# Shaping a nanobody against a YceI-like domain

The target is a lipid/polyisoprenoid-binding YceI-like domain-containing protein from Polyangiaceae.

Target sequence: MAELNLDPAASRLTLRTRAAGMLARLAHDLELEAKHLRGHARVEGDTWTAELQIPVESLSVAGTLRGERLDPSALSASDRGEIERRVRDEVLRGTQEVKIQASGRTRTRAEVRIVLQGAETRLSAALDTREGPGGALTVSGSCRLSLRDLKIAEIKGPLGAFKIRDDVEVRFDITLRPTST

The binder is a nanobody of 124 residues.

Starting sequence: EVQLVESGGGLVRAGGSLRLSCAASLRGLSLDKYIVGWFRQDPGKEREFVAAIKWSSGLTSYPDSVKGRFTISKDNARNAVYLQMNNLKPEDTAVYYCAVLTVVFNLLNTPVYWGQGTQVTVSS

Computed backbone of the complex, before any changes:
């Protein structure tokens, strides 16, 4: 059995939100980034378990999106701060961290459990797992997260002219390093 | 605060044209972060989206019901928007409201600023 810790400096997770509704083409699509991730994994052959913690205060606006292209300069610091405040206070309602449990019987797929304020959702994600020097693992992939499945209220603007699509694209690139014990 | 004043409404025959104006008075706010648009409302019905322009880019949006007939434009120097309405039909009869709304946040619980409205009546 190998035990590994997440390397926060070499790991990232992003979320991409898309606008919908009659004025969607004029609204901002956003990329948010979570930093300072923490995690631990246990690996025995192809079977593994992992835990990940995402500090909510580390969620920040990386920028706006045009299609797949990120524009990190499109929003002022004040606008980014207000979005970040609303995510923390209104969407996540004061949750300090998101806890994620994952497991698999192969290194190419994860069964994921996400718990947020008494709500729970489960999903699967395909993984691209690569071995590195010293037994390090780099794990990347993407999945779609339903806000409704986490009991997050529909995010919409006045008269329903804007809303956020329920499916949020999550992208991750995680580095795990063996512990020295 | 934002104050919006619409003008240019009136009575017109079907097939005719009208041009609506909306002047925005911005106390400490720049329109650069906003969409300015037009909505309309028949009595007893919900307000209906008609046209919008994103101030910073000039990008516009219209529903199919008015596309090709209505054109929204802006005047940066006057902080004004205009709605050119051509080939008017009796179903275009409504009170037309100018609105300013932000699209900075995907979390869109921000207020919409509304004008007082201007009546447009299209007779057969």
């Amino acid at each position: 059995m190998a035990e590994l810790n997440l390397d926060p400096a070499a790991s990232r997770l992003t979320l991409r939100t898309r606008a919908a509704g009659m004025l969607a083409r004029l609204a901002h699509d956003l990329e948010l980034e979570a930093k300072h991730l923490r995690g631990h994994a246990r690996v025995e052959g192809d079977t593994w378990t992992a835990e990940l913690q995402i500090p909510v205060e580390s969620l920040s606006v990386a920028g706006t999106l045009r299609g797949e292209r990120l524009d990190p300069s499109a929003l002022s610091a004040s606008d980014r701060g207000e979005i970040e405040r609303r995510v923390r206070d209104e969407v996540l309602r004061g949750t300090q961290e998101v806890k994620i449990q994952a497991s698999g019987r192969t290194r190419t797929r994860a069964e994921v459990r996400i718990v947020l304020q008494g709500a729970e959702t489960r999903l699967s994600a395909a993984l691209d797992t690569r071995e590195g020097p010293g037994g390090a693992l780099t794990v990347s992939g993407s999945c779609r997260l339903s806000l409704r499945d986490l009991k997050i209220a529909e995010i919409k603007g006045p008269l329903g002219a804007f809303k956020i699509r329920d499916d949020v694209e999550v992208r991750f690139d995680i580095t795990l390093r063996p512990t020295s014990t | 605060e934002v104050q919006l004043v619409e003008s240019g409404g009136g009575l017109v025959r079907a097939g005719g044209s009208l041009r609506l104006s909306c002047a925005a008075s911005l106390r400490g706010l720049s329109l650069d972060k906003y969409i300015v648009g037009w909505f309309r409302q028949d009595p007893g019905k919900e307000r209906e989206f008609v046209a919008a322009i994103k101030w910073s880019s000039g990008l516009t949006s219209y529903p199919d019901s008015v596309k090709g007939r209505f054109t929204i434009s802006k005047d940066n120097a006057r902080n004004a928007v205009y709605l050119q309405m051509n080939n008017l039909k009796p179903e275009d009869t409504a009170v037309y409201y100018c609105a300013v709304l932000t699209v900075v946040f995907n979390l869109l619980n921000t207020p919409v600023y509304w004008g007082q409205g201007t009546q447009v009546t299209v007779s057969s």

Numbering runs sequentially along each chain, without an antibody scheme. The target's site includes a greasy patch around Met22, Leu23 and Leu26, a helix bearing Asp79, Ile83 and Arg86, and a loop running through Ile155, Pro158 and Leu159.

Every structure here, and every gain, loss or tie, is computed rather than measured. Each step mutates the reference, meaning the best design so far.

## Step 1

Does tyrosine in place of Thr60, in the binder's CDR2, enhance binding?

Prediction: No, binding is essentially unaltered, and the reference stays.

Both residues hydrogen-bond to the target's Arg25 through their own backbone, which probably explains why the side chain matters little.

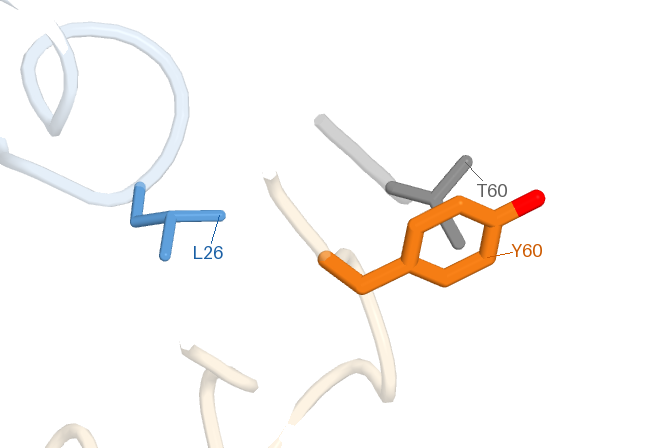
Tyrosine in place of Thr60 near target Leu26, with the old side chain gray, the new one orange and target residues blue. The close-ups each come from a single predicted structure, whose polar contacts are dashed; a bond that most other predictions lack is treated as absent in the text.

## Step 2

Would arginine in place of Lys54 in CDR2, with proline in place of Phe105, serine in place of Asn106 and threonine in place of Leu107 in CDR3, help or hurt the interaction?

Prediction: Help. This becomes the reference.

The pose shifts. Phe105 and Asn106 only graze the target, whereas Pro105 nestles against its Ile155, Lys156, Phe162 and Ile164 and makes a backbone hydrogen bond to Arg86. Ser106 hydrogen-bonds to target Glu90 and pairs backbones with Lys156.

Thr107 trades target Arg86 for Ala153 while keeping Ile155. Arg54 stays against target Leu26, but its hydrogen bond moves from that residue's backbone to His28. Proline may stiffen CDR3 into a better-fitting shape, though no mutation can be credited alone.

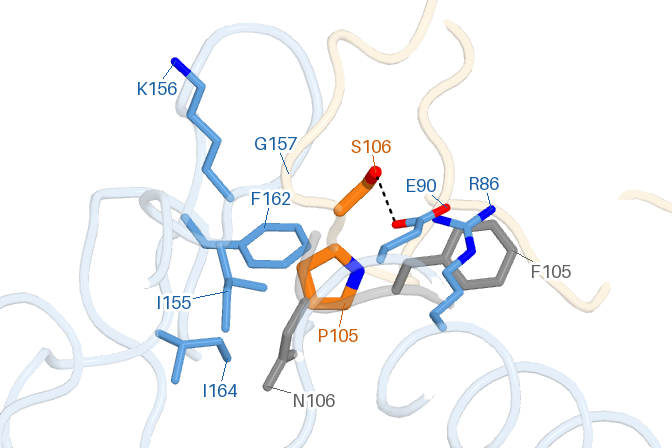
Proline in place of Phe105 and serine in place of Asn106, with the old binder laid onto the new pose, near target Arg86, Glu90, Lys156 and Phe162.

## Step 3

Would leucine in place of Arg54, tyrosine in place of both Leu59 and Ser61, and valine in place of Thr110 hurt how this binder sticks?

Prediction: Yes, severely. The reference stays.

In the reference, Arg54, Leu59 and Ser61 face the target's stretch from Arg25 to His28, and Thr110 meets its Pro158. The variant cannot be placed reliably, so there are no new contacts to explain the loss. Crowding by the tyrosines is one possibility.

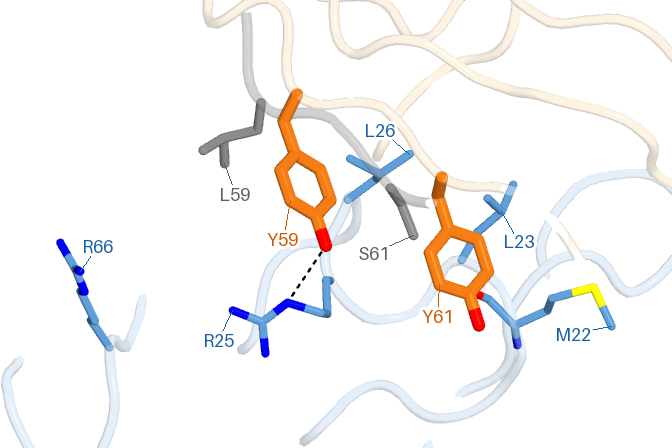
Tyrosine in place of Ser61 and of Leu59, near target Met22, Leu23, Arg25 and Leu26.

## Step 4

Should arginine in place of Lys33 in CDR1, with lysine in place of Leu108 in CDR3, be considered a gain-of-binding variant?

Prediction: Yes, it gains binding and becomes the reference.

Lys33 hydrogen-bonds to target Ser78 and forms a salt bridge with Asp79. Arg33 instead lies along Asp79 and Glu82, where its broad positive group plausibly suits the acidic surface. Leu108 only brushes target Glu90, and Lys108 has no lasting contact. The mutations' separate contributions are unknown.

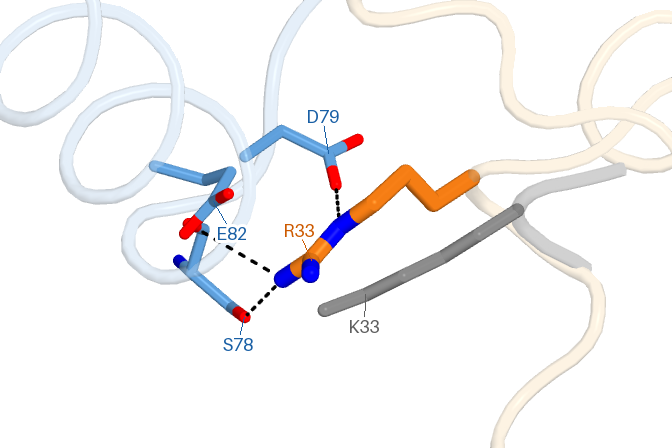
Arginine in place of Lys33, beside target Ser78, Asp79 and Glu82.

## Step 5

Does glycine in place of Arg33, with tyrosine in place of Ala52 in CDR2, enhance binding?

Prediction: No, it reduces binding, so the reference stays.

Lacking a side chain, Gly33 scarcely reaches target Asp79 and loses Glu82. Tyr52 meets target Leu23 just as alanine does. The uncovered acidic patch is the likelier cause, although the tyrosine may contribute.

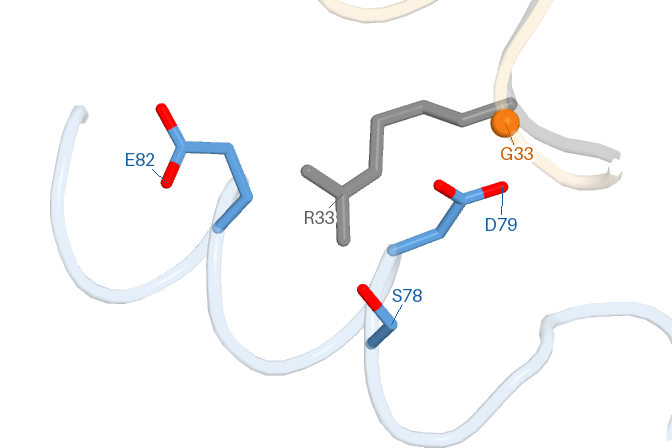
Glycine in place of Arg33, beside target Ser78, Asp79 and Glu82.

## Step 6

Would isoleucine in place of Val104, in CDR3, help or hurt the interaction?

Prediction: Help. This is the new reference.

Val104 rests against Glu82, Ile83 and Arg86 on the target's helix, with a backbone hydrogen bond to Arg86. Isoleucine keeps all this and also reaches Asp79. Its extra carbon appears to fill the space better, since even charged target residues offer nonpolar stems to lean on. In this model, binder Arg33 also hydrogen-bonds to target Ser78 and forms a salt bridge with Asp79.

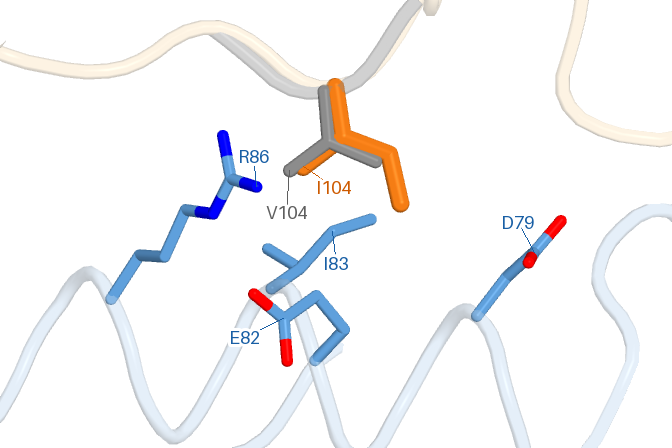
Isoleucine in place of Val104, against target Asp79, Glu82, Ile83 and Arg86.

## Step 7

Would phenylalanine in place of Arg54 hurt how this binder sticks?

Prediction: No, likely no real effect. The reference stays.

Arg54 leans on target Leu26 and hydrogen-bonds to His28. The ring cannot make that bond but lies against both residues, suggesting that neither the bond nor the charge is essential.

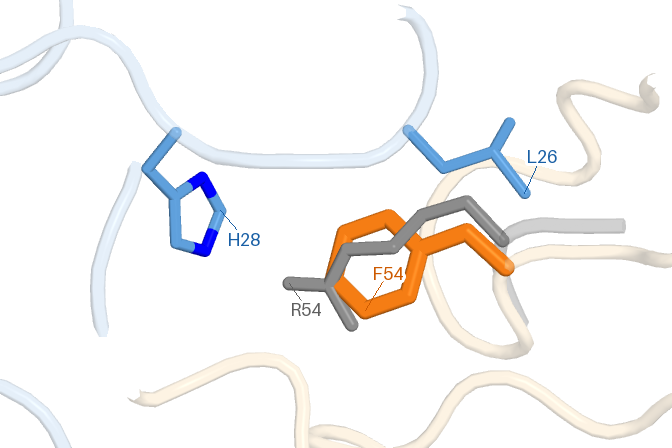
Phenylalanine in place of Arg54, beside target Leu26 and His28.

## Step 8

Should glutamine in place of Arg54, with glutamate in place of Ile104, be considered a gain-of-binding variant?

Prediction: No, it loses a great deal of binding. The reference stays.

Gln54 remains against target Leu26 and hydrogen-bonds to its backbone instead of His28. Glu104 keeps target Ile83 and the backbone bond to Arg86, but its side chain loses Asp79, Glu82 and Arg86. A negative charge beside these acids is the likely problem, though it is not tested alone.

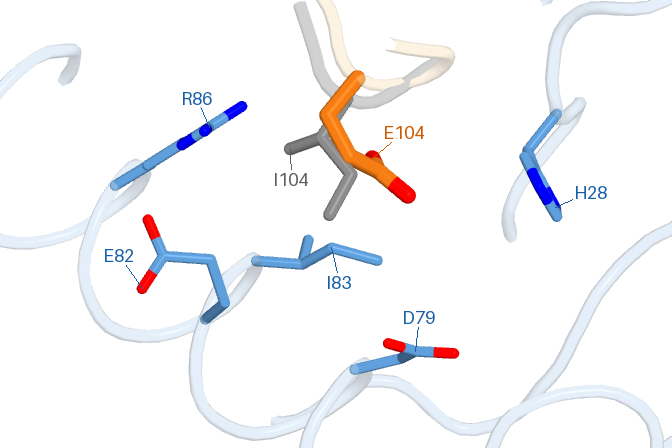
Glutamate in place of Ile104, near target Asp79, Glu82, Ile83 and Arg86.

## Step 9

Does a variant with glutamate in place of Leu59, arginine in place of Val103, valine in place of Ser106 and alanine in place of Thr107 enhance binding?

Prediction: No, it sharply reduces binding. The reference stays.

Glu59 gains a salt bridge with target Arg25, and Arg103 adds hydrogen bonds to His28. But Val106 gives up serine's bonds to target Glu90 and Lys156, settling on Ile83 and Arg86, while Ala107 loses Val91 and Ala153. The new polar contacts apparently cannot make up for dislodging this part of CDR3.

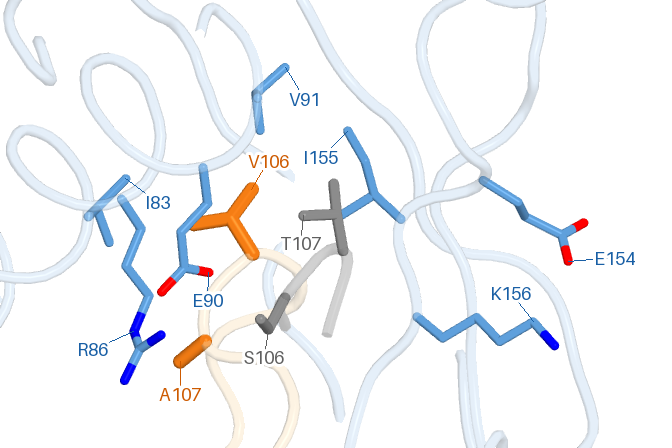
Valine in place of Ser106 and alanine in place of Thr107, near target Arg86, Glu90, Val91 and Lys156.

## Step 10

Would leucine in place of Arg54, with isoleucine in place of Leu101 in CDR3, help or hurt the interaction?

Prediction: Neither, really. The reference stays.

Leu54 drops the bond to target His28 but still covers Leu26, and Ile101 meets target Pro158 as leucine does. This tolerance suggests that Leu54 alone does not explain step 3.

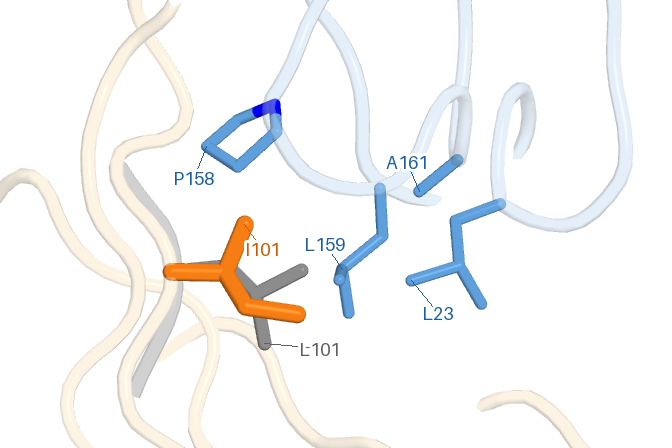
Isoleucine in place of Leu101, near target Pro158 and Leu159.

## Step 11

Would serine in place of Arg33, with aspartate in place of Ser106, hurt how this binder sticks?

Prediction: Yes, it hurts, and the reference stays.

Ser33 hydrogen-bonds to target Asp79 but loses the salt bridge and the contacts with Ser78 and Glu82. Asp106 keeps the backbone pairing with target Lys156 and gains a salt bridge with Arg86, yet puts negative charge near Glu90, where serine makes a hydrogen bond. Either mutation could be costly, even though binder Lys108 now pairs with Glu90.

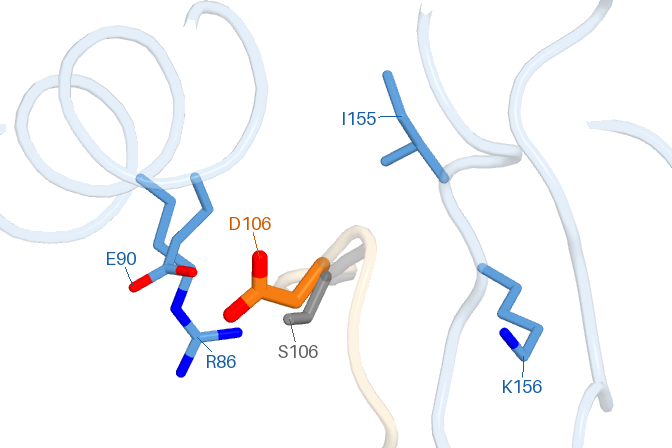
Aspartate in place of Ser106, near target Arg86, Glu90 and Lys156.

## Step 12

Should tyrosine in place of Arg54, with isoleucine in place of Leu101, be considered a gain-of-binding variant?

Prediction: No, binding is about neutral. The reference stays.

Tyr54 lies against target Leu26 and His28 and preserves a hydrogen bond to the histidine, while Ile101 keeps Pro158. Since leucine fares similarly in step 10, that bond seems to add little.

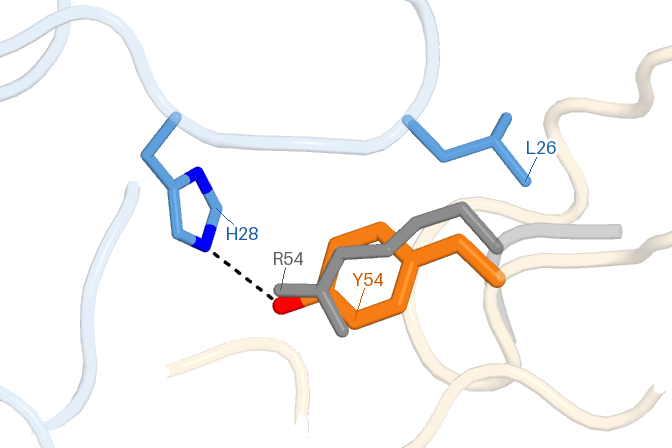
Tyrosine in place of Arg54, beside target Leu26 and His28.

## Step 13

Does a variant with tyrosine in place of Arg33, valine in place of Ile35, serine in place of Thr60 and aspartate in place of Val103 enhance binding?

Prediction: No, it greatly reduces binding. The reference stays.

Tyr33 hydrogen-bonds to target Ser78 but loses Glu82 and the Asp79 salt bridge. The shorter Val35 keeps target Leu26 but not Leu23, and Asp103 only skims His28, where valine sits firmly. Ser60 retains the backbone bond to target Arg25. Several losses probably add up.

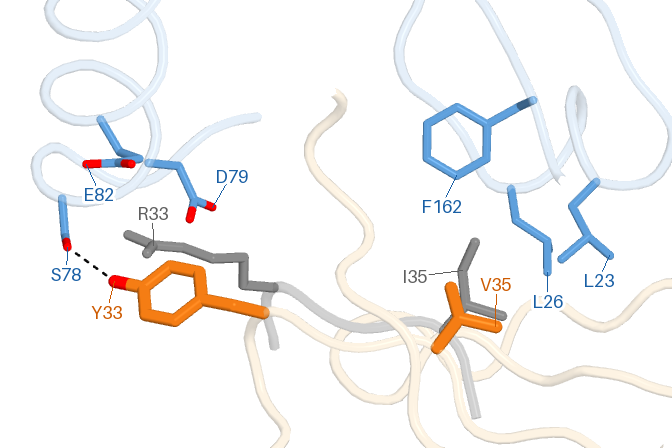
Tyrosine in place of Arg33 and valine in place of Ile35, near target Leu23, Leu26, Ser78 and Asp79.

## Step 14

Would phenylalanine in place of Pro105, with arginine in place of Ser106, help or hurt the interaction?

Prediction: Hurt, and badly. The reference stays.

Phe105 keeps target Ile155 and the backbone bond to Arg86 but loses Lys156, Phe162 and Ile164. Arg106 still pairs backbones with target Lys156, but lies on Gly157 and Pro158 and makes no bond to Glu90. Binder Ile104 also loses its bond to Arg86, suggesting that this much bulk unseats the loop.

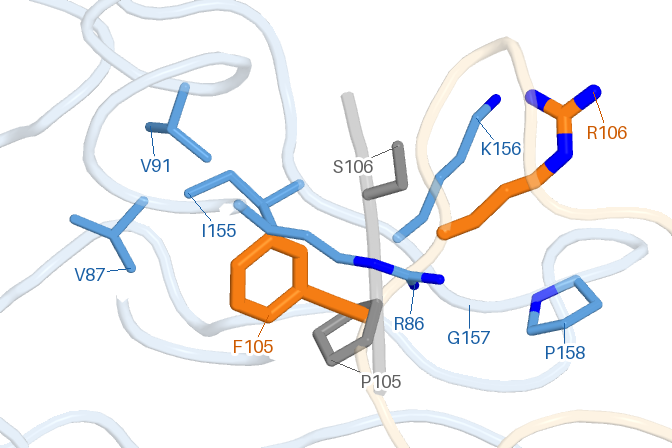
Phenylalanine in place of Pro105 and arginine in place of Ser106, near target Arg86, Ile155, Lys156 and Pro158.

## Step 15

Would tyrosine in place of Thr60, aspartate in place of Ser61, methionine in place of Pro105 and phenylalanine in place of Thr110 hurt how this binder sticks?

Prediction: Yes, it hurts. The reference stays.

Tyr60, neutral in step 1, keeps its backbone bond. Met105 and Phe110 touch more of the target than before, adding Lys163 and the Lys156–Gly157 stretch respectively. However, positions 104 and 105 both lose their backbone bonds to target Arg86, and Asp61 gives up serine's close fit against Arg25 and Leu26. The added contact seems not to repay these losses.

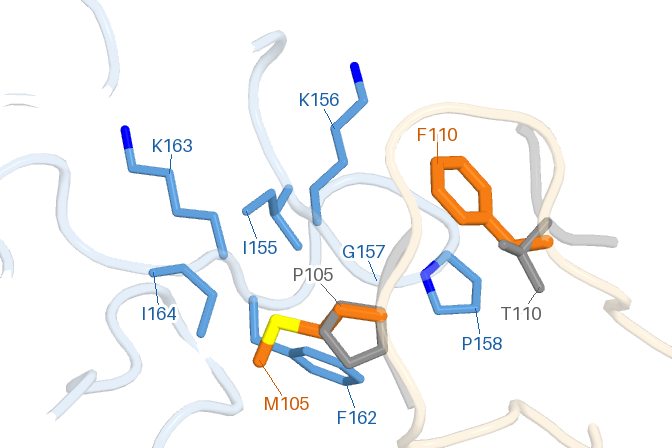
Methionine in place of Pro105 and phenylalanine in place of Thr110, near target Lys156, Pro158, Phe162 and Lys163.

## Step 16

Should lysine in place of Arg33, isoleucine in place of Leu59, proline in place of Val103 and valine in place of Pro105 be considered a gain-of-binding variant?

Prediction: No, it loses binding by a wide margin. The reference stays.

Lys33 keeps only the salt bridge with target Asp79, and Val105 loses Ile155 and the backbone bond to Arg86. Ile59 settles against target Leu26, and Pro103 adds a backbone pairing with His28. Moving the proline may reshape CDR3 unfavorably, but the causes cannot be separated.

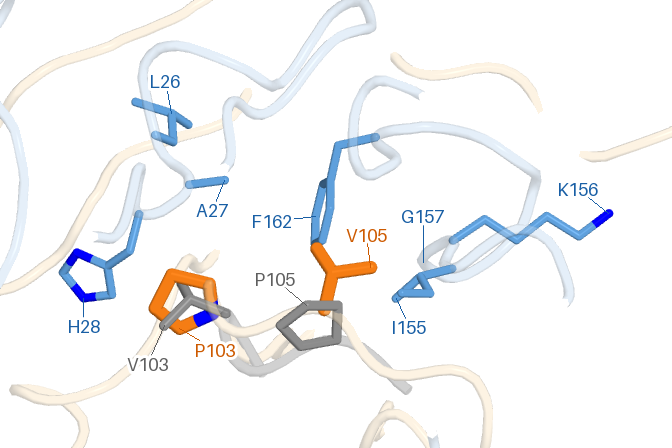
Valine in place of Pro105 and proline in place of Val103, near target His28, Ile155, Lys156 and Phe162.

## What this target wants

The best design is the reference from step 6, which carries the mutations of steps 2, 4 and 6. It is predicted to bind far better than the start, with a confidently modelled interface.

Final sequence: EVQLVESGGGLVRAGGSLRLSCAASLRGLSLDRYIVGWFRQDPGKEREFVAAIRWSSGLTSYPDSVKGRFTISKDNARNAVYLQMNNLKPEDTAVYYCAVLTVIPSTKNTPVYWGQGTQVTVSS

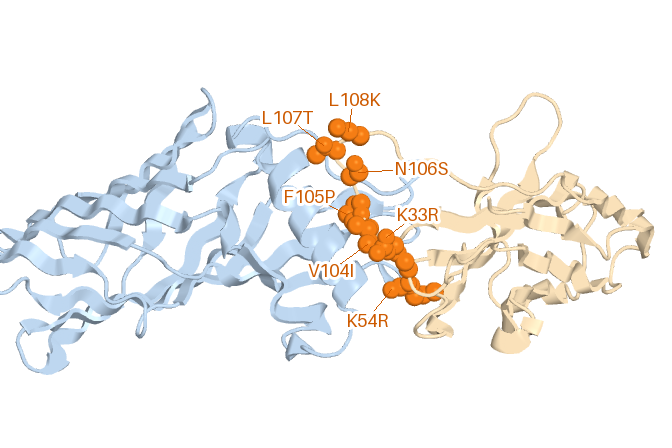
The final complex, with the target pale blue, the binder pale orange and side chains that differ from the start as orange spheres.

The predictions favor a CDR3 seated between the target's helix and loop. Binder position 104 suits isoleucine, the only gain traced to a single mutation. Proline at 105 fits against target Ile155, Phe162 and Ile164, serine at 106 bonds to Glu90 and Lys156, and threonine at 107 meets Val91 and Ala153. Arginine at 33 complements the target's Asp79 and Glu82.

Binder Ile35, Phe39, Phe49 and Trp114 supply hydrophobic cover for target Met22, Leu23, Leu26 and Leu159. There is latitude at 54, where arginine, leucine and aromatic rings all cover Leu26, at 60, which bonds through its backbone, and at 101, which accepts isoleucine.

Although the evidence comes from combined mutations, the predictions argue against replacing Arg33 or Pro105, putting acids at 103, 104 or 106, and adding bulk at 106 or around 59 and 61. They favor keeping CDR3's backbone bonds to target Arg86 and Lys156 over collecting new contacts elsewhere.